The target is a DUF3293 domain-containing protein, and the binder is a nanobody. The site consists of loops and short pieces of helix and strand, where phenylalanines and prolines lie among charged side chains. Every structure and binding outcome here is a computed prediction, and none comes from an experiment.

Target sequence: MTLSPSPSRRGAFFFYADALAKTSMNPAYFETVFLVDPKFVGHPPERFAVITAHNPKDQLLDENENRRLLEKLEESLLDSDKSFFPVTGSSPDGTHKEAGFGISCTLREALCIGMGFNQNAIYWIERENLQVIECSSGKAQDLGSWKDRLRT

Starting nanobody: QVQLVESGGGLVQAGGSLTLSCVASGRTSSIRNMGWFRQAPGKEREFVAAINWSDGNTNYADSVKGRFTISRDDAKNTVYLQMNSLKPEETAVYYCAANDRRLYSTYPESYAYWGQGTQVTVSS

In silico complex, binder last:
Amino acid sequence: MTLSPSPSRRGAFFFYADALAKTSMNPAYFETVFLVDPKFVGHPPERFAVITAHNPKDQLLDENENRRLLEKLEESLLDSDKSFFPVTGSSPDGTHKEAGFGISCTLREALCIGMGFNQNAIYWIERENLQVIECSSGKAQDLGSWKDRLRT
Amino acid sequence: QVQLVESGGGLVQAGGSLTLSCVASGRTSSIRNMGWFRQAPGKEREFVAAINWSDGNTNYADSVKGRFTISRDDAKNTVYLQMNSLKPEETAVYYCAANDRRLYSTYPESYAYWGQGTQVTVSS
């Protein structure tokens, strides 16, 4: 019997003990690839965030509740001045996906949005450099190039 | 409701520089992004650069990064494209464009407002 964490992205909350061995964040945050329809991604903004509303505080929710939370995030963006595009975070093998958005904004705005939807972390891209950033602390970890994680 | 007027096009030698300007007028408060596209004879219109109106965030086509700079003057509702180290293959009609949509895209179909275009010719 293996005790290795499942690569599920529906609940980024599994196997927190592994996260503590390496970082305070769920290890799945470091493996994520991003699915984007080519018509939106062409030449992304120089600075943007990728944010989901799924599974707040890394607590697994059912499909209906996650869909409802994502609809609330989209409504918030439609009420704002921000430009955004659909992005789905995915495990590398494609078995686990969480819908979200790429959002043209400042880092401060991105952290506020993430905290407002009870997300422990958001992704931040600046001039192709991809980071995962813990919302409560602002602690960032470099994940390399956005283009290397992008799937169209 | 938004009118865009380009200026600054012309003839320049390869390796030279040129600055394009685009002035927006009308109901400019609806603008989300302004930018530049270009179209060479026999080719599709292609994205060059854009700037977000509210936060100044920029994006560039890979072919122009490091050589072209987009900037804005909010007081004048004007966007500039500084083009350095111009190459003959950059000969094209350059179009100013603006959109009013929250949904981000660099595809021409996402831009609602267009200027008449200005010819840039880079001679070898």

Numbering runs sequentially along each chain, not by an antibody scheme. At the start, the binder's CDR2 follows the target from His43 to Arg47, while CDR3 pairs with the backbone of target Phe84 and reaches Lys39. Each mutant is built on and compared with the incumbent, the best design so far, and its mutations are kept only if it takes over.

S105T/Y107W, in CDR3, is expected to hurt. Binder Ser105 and Tyr107 hydrogen-bond to the backbone of target Lys39 and Pro38, respectively. Bulkier replacements may fit poorly there, but the mutant has no reliable pose to confirm this.

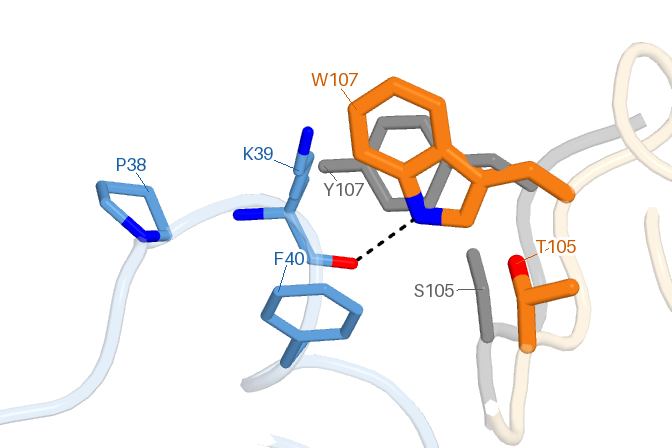
S105T/Y107W, with old side chains in gray and new ones in orange, beside target Pro38, Lys39 and Phe40 in blue. Here and below, any dashes link polar atoms that lie close in one sampled model; the discussion ignores those that don't recur across predictions.

N59D/R102I/Y107E is also expected to hurt. Asn59 in CDR2 and Arg102 in CDR3 hydrogen-bond to the backbone of target His43 and Leu78, respectively. Aspartate and isoleucine side chains cannot donate such bonds, a possible cause, although the new contacts are uncertain.

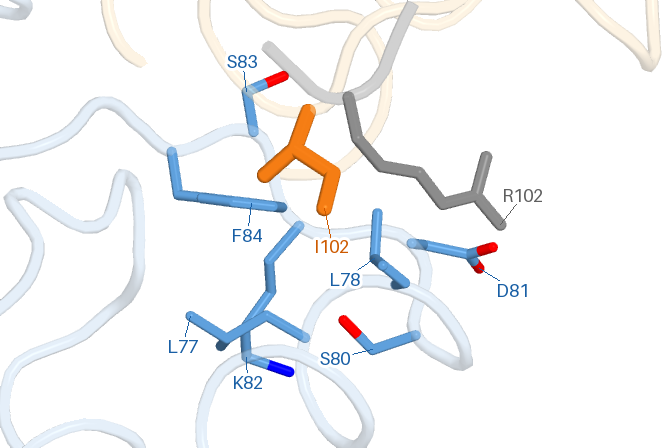
R102I, overlaid on the earlier pose, near target Leu78, Asp81 and Phe84.

T58Q/S110D is expected to help, and becomes the incumbent. In CDR2, Gln58 keeps threonine's backbone bond to target Glu46. In CDR3, Asp110 forms a salt bridge with target Lys39, where serine had no steady partner. This charge pair plausibly outweighs the loss of binder Tyr107's bond to target Pro38, though neither mutation is tested alone.

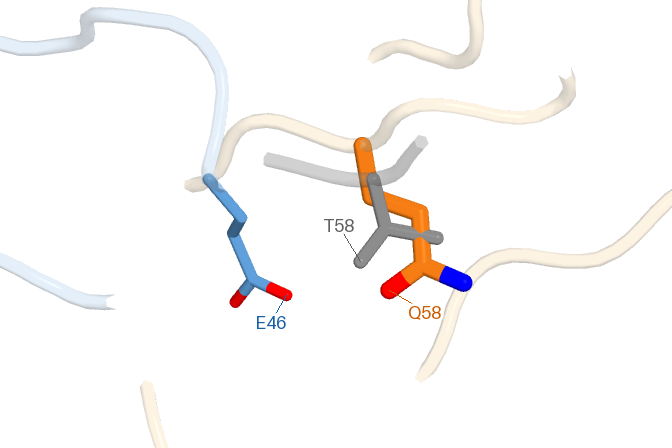
T58Q beside target Glu46.

R102N/Y104I/Y107S is expected to hurt badly. It removes three large CDR3 side chains: Arg102, now salt-bridged to target Asp81; Tyr104, resting on target Pro45, Ser83 and Phe85; and Tyr107, against target Lys39. The mutant cannot be placed reliably, leaving the cause open.

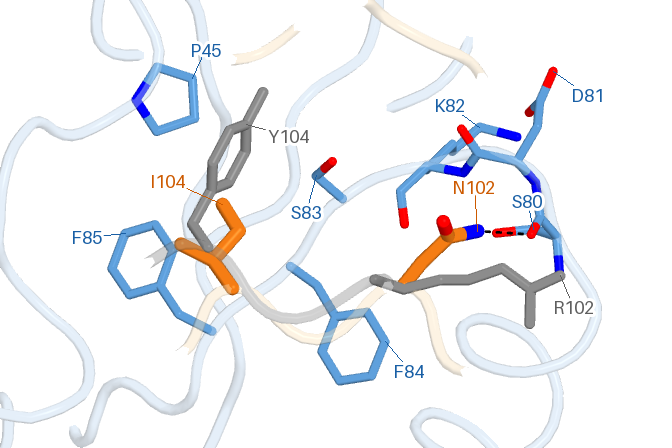
R102N/Y104I near target Pro45, Asp81 and Phe85.

Y104I/T106P is likewise expected to hurt greatly. Binder Thr106 touches target His43 and hydrogen-bonds to the Lys39 backbone. Proline has no donor for that bond, but without a dependable pose neither mutation can be blamed.

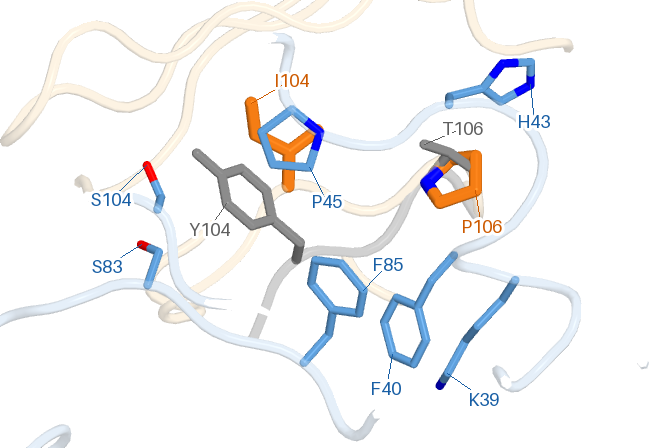
Y104I/T106P, overlaid on the earlier pose, near target Lys39, His43 and Phe85.

N33R/N52H/Y104I is expected to help greatly, and all three mutations carry forward. In CDR1, Arg33 hydrogen-bonds to target Ser83, which Asn33 only grazed. In CDR2, His52 trades asparagine's bond to that serine for contact with target Pro45. Binder Ile104 keeps tyrosine's contacts and also packs against target Phe84, a good match for a nonpolar side chain. Since Y104I also appears in two unfavorable mutants, its value seems to depend on the accompanying changes.

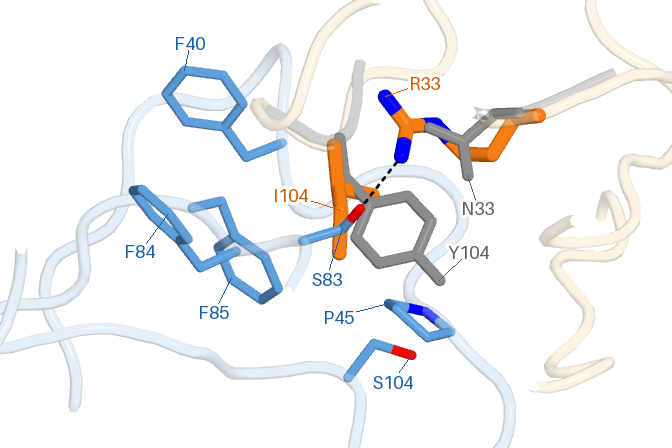
N33R/Y104I with target Pro45, Ser83, Phe84 and Phe85.

G56T/N57Q/Y107M is expected to hurt severely, and its placement is uncertain. Binder Asn57 hydrogen-bonds to target Ser104 and the backbone of Glu46 and Arg47. Glutamine may be too long for that network, while threonine may restrict the loop at binder Gly56. Methionine also replaces the ring that lies against target Lys39.

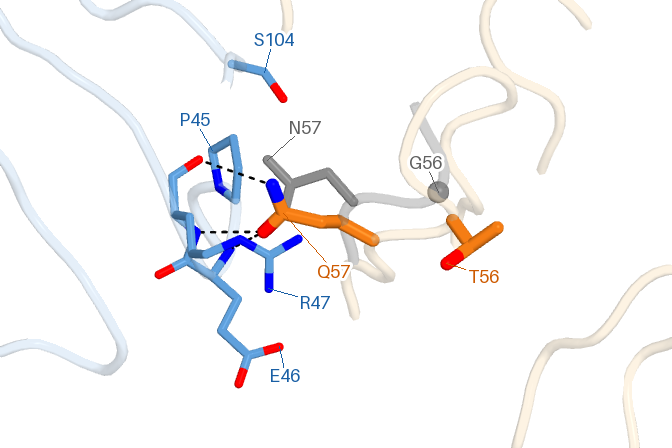
G56T/N57Q beside target Glu46, Arg47 and Ser104.

With H52F/N59F/S105V, the changes are expected to hurt considerably. Binder Phe52 meets target Ser83 instead of Pro45, and Val105 touches target Phe40 as serine did. Binder Phe59 lies against target Pro44 and Pro45 but lacks asparagine's bond to the His43 backbone. Added nonpolar surface apparently does not repay the lost contacts.

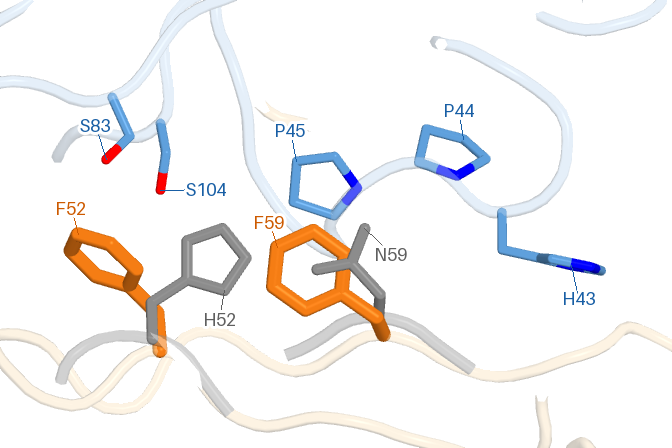
H52F/N59F near target His43, Pro44, Pro45 and Ser83.

N59I/I104T, too, is expected to hurt greatly. No clear pose emerges, but isoleucine cannot keep binder Asn59's hydrogen bond, and threonine at 104 offers less nonpolar surface to target Pro45, Phe84 and Phe85. Either could matter.

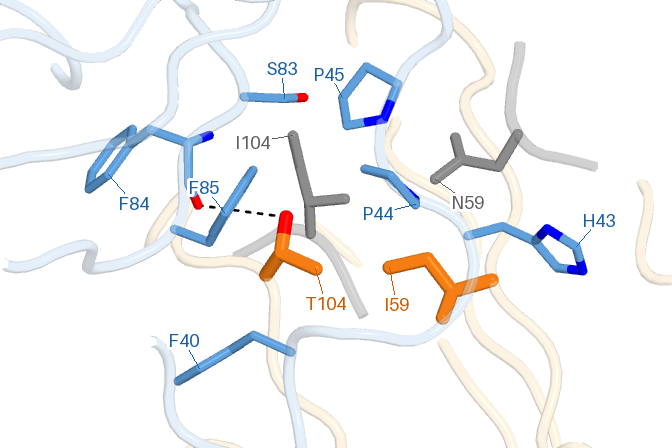
N59I/I104T with target His43, Pro45 and Phe85.

R102N/T106P/Y107S is expected to help, giving a new incumbent. Binder Asn102 exchanges arginine's salt bridge to target Asp81 and bond to Leu78 for hydrogen bonds to Asp81 and the Lys82 backbone, while nestling against Leu78, Lys82 and Phe84. Binder Pro106 keeps contact with target His43 and adds Lys39 and Phe40, whereas Ser107 only brushes Lys39. All three mutations appeared in unfavorable mutants, so the background containing Arg33 and His52, or their combination, may be what lets them fit.

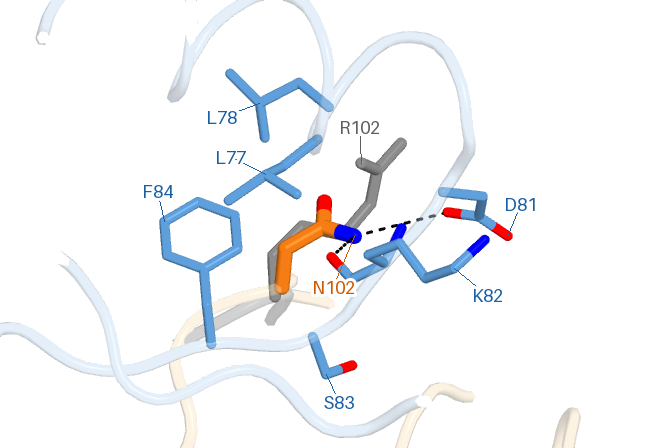
R102N among target Leu78, Asp81, Lys82 and Phe84.

Q58T/I104T is expected to hurt badly, and yields no trustworthy pose. Both glutamine and threonine at binder position 58 have made the backbone bond to target Glu46. Suspicion therefore falls more on placing a hydroxyl at 104 beside the target's phenylalanines, though that mutation is not isolated.

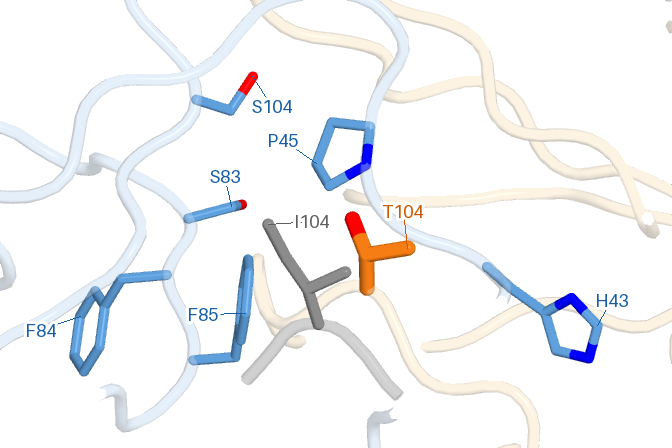
I104T, overlaid on the earlier pose, near target Pro45, Phe84 and Phe85.

Restoring three starting residues with Q58T/N102R/I104Y is expected to hurt greatly. All three keep their backbone pairing. Binder Arg102 regains its salt bridge but loses target Lys82, and Tyr104 reaches target His43 and Pro44 while giving up packing with Ser83 and Phe84. Binder His52 also loses target Pro45, and Pro106 loses target Lys39 and Phe40, suggesting that the larger residues disturb the surrounding fit.

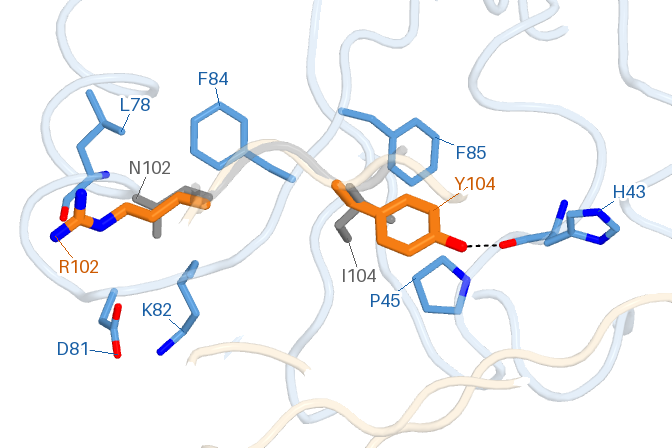
N102R/I104Y with target His43, Pro45, Asp81 and Phe84.

Q58T/N102F/I104T is expected to hurt severely. Its contacts cannot be assigned with confidence, but it repeats an unfavorable pair and removes the amide through which binder Asn102 bonds to target Asp81 and Lys82.

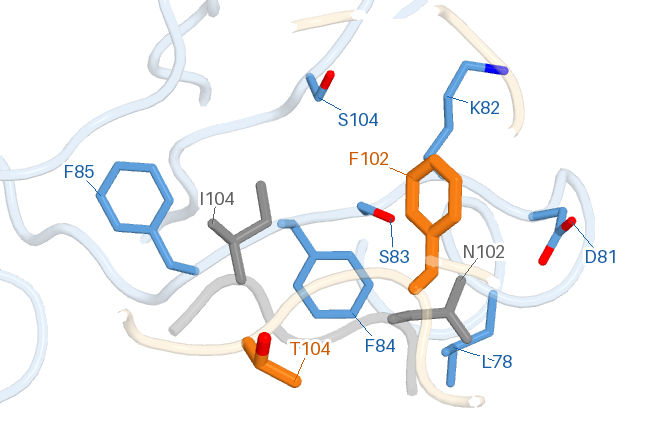
N102F/I104T, overlaid on the earlier pose, near target Asp81, Lys82 and Phe85.

Changing CDR1 and CDR2 through R33T/G56D is expected to hurt substantially. Threonine is probably too short to replace binder Arg33's bond to target Ser83. Binder Gly56 skims target Arg47, so aspartate might seem a natural partner, but no reliable pose supports that pairing.

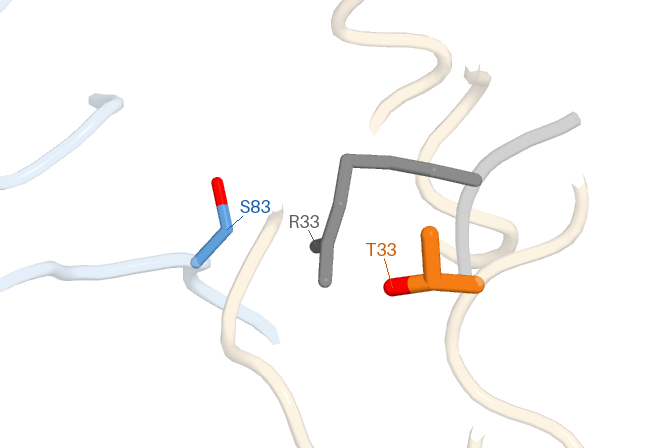
R33T beside target Ser83.

N57S/I104F/D110S is expected to hurt greatly as well. It shortens binder Asn57, enlarges Ile104 and removes Asp110's salt bridge to target Lys39. With the pose unresolved, these possible costs cannot be separated.

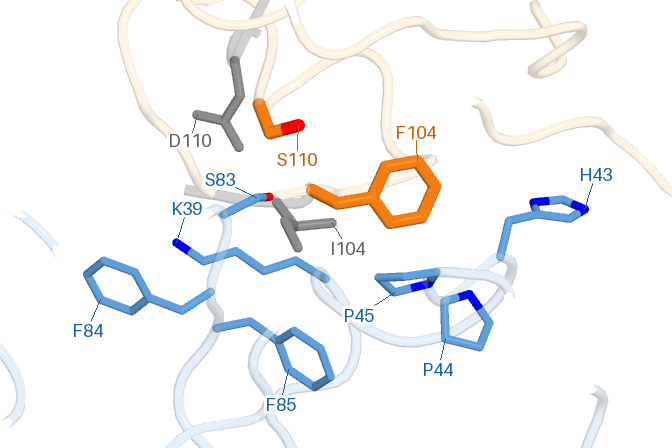
I104F/D110S with target Lys39, Pro45 and Phe85.

The reversions Q58T/N102R/S107Y are expected to hurt badly. Although binder Ile104 remains, the mutant finds no convincing placement. Arginine may lose Asn102's close fit against target Lys82, and tyrosine may no longer suit the position beside binder Pro106.

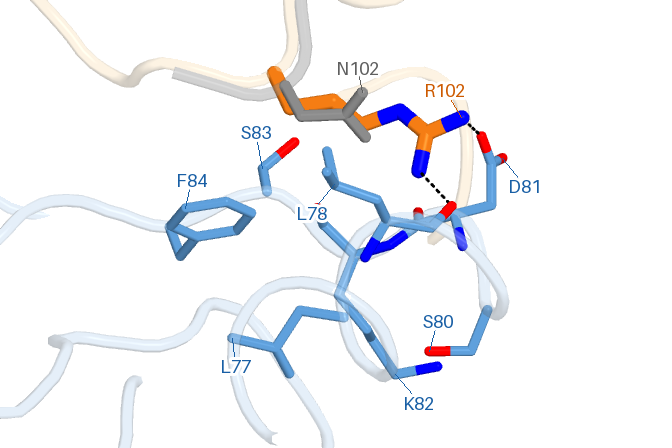
N102R near target Leu78, Asp81 and Lys82.

R33E/L103V/I104A is expected to hurt severely. It reverses the charge facing target Ser83 and trims binder Leu103 and Ile104, which together cover target Phe40, Pro45, Phe84 and Phe85. Lost nonpolar contact is a reasonable explanation, though the new arrangement is uncertain.

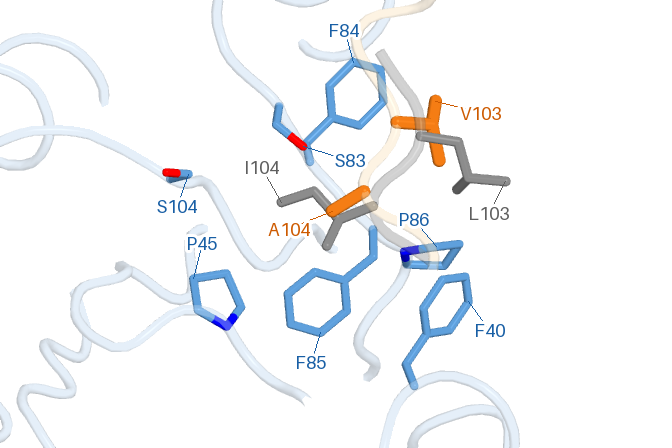
L103V/I104A with target Phe40, Pro45, Phe84 and Phe85.

The best design overall carries N33R/N52H/T58Q/R102N/Y104I/T106P/Y107S/S110D. It is predicted to bind far better than the start, with a confidently modelled interface.

Final nanobody: QVQLVESGGGLVQAGGSLTLSCVASGRTSSIRRMGWFRQAPGKEREFVAAIHWSDGNQNYADSVKGRFTISRDDAKNTVYLQMNSLKPEETAVYYCAANDRNLISPSPEDYAYWGQGTQVTVSS

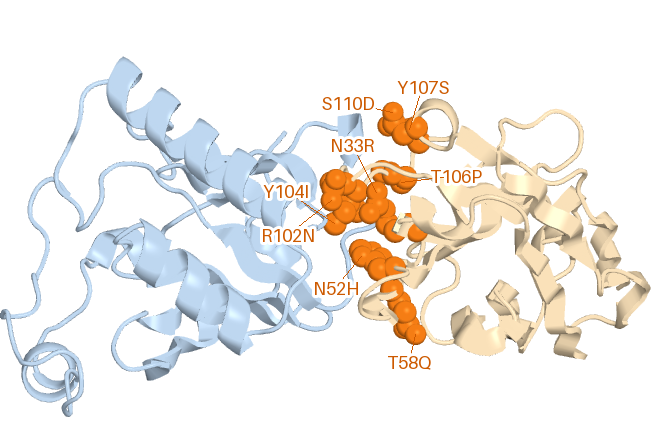
The final complex, with the target in pale blue, the binder in pale orange and mutated side chains as orange spheres.

The predictions favor a CDR3 that pairs with the backbone of target Phe84 through positions 102 and 104. In the best combination, 102 is a compact amide, 103 and 104 are sizeable aliphatic residues against the target's phenylalanines, and Pro106 and an acidic residue at 110 both engage target Lys39. Around this core, they favor Arg33 bonding to target Ser83, His52 against target Pro45, and asparagines at 57 and 59 bonding to the target's backbone on either side of Gln58.

They disfavor combinations that replace those asparagines, remove Arg33, or exchange Ile104 for a smaller, polar or aromatic residue. Because every mutant changes several positions, these preferences hold for residues in combination, and a mutation rejected in one background may be expected to help in another.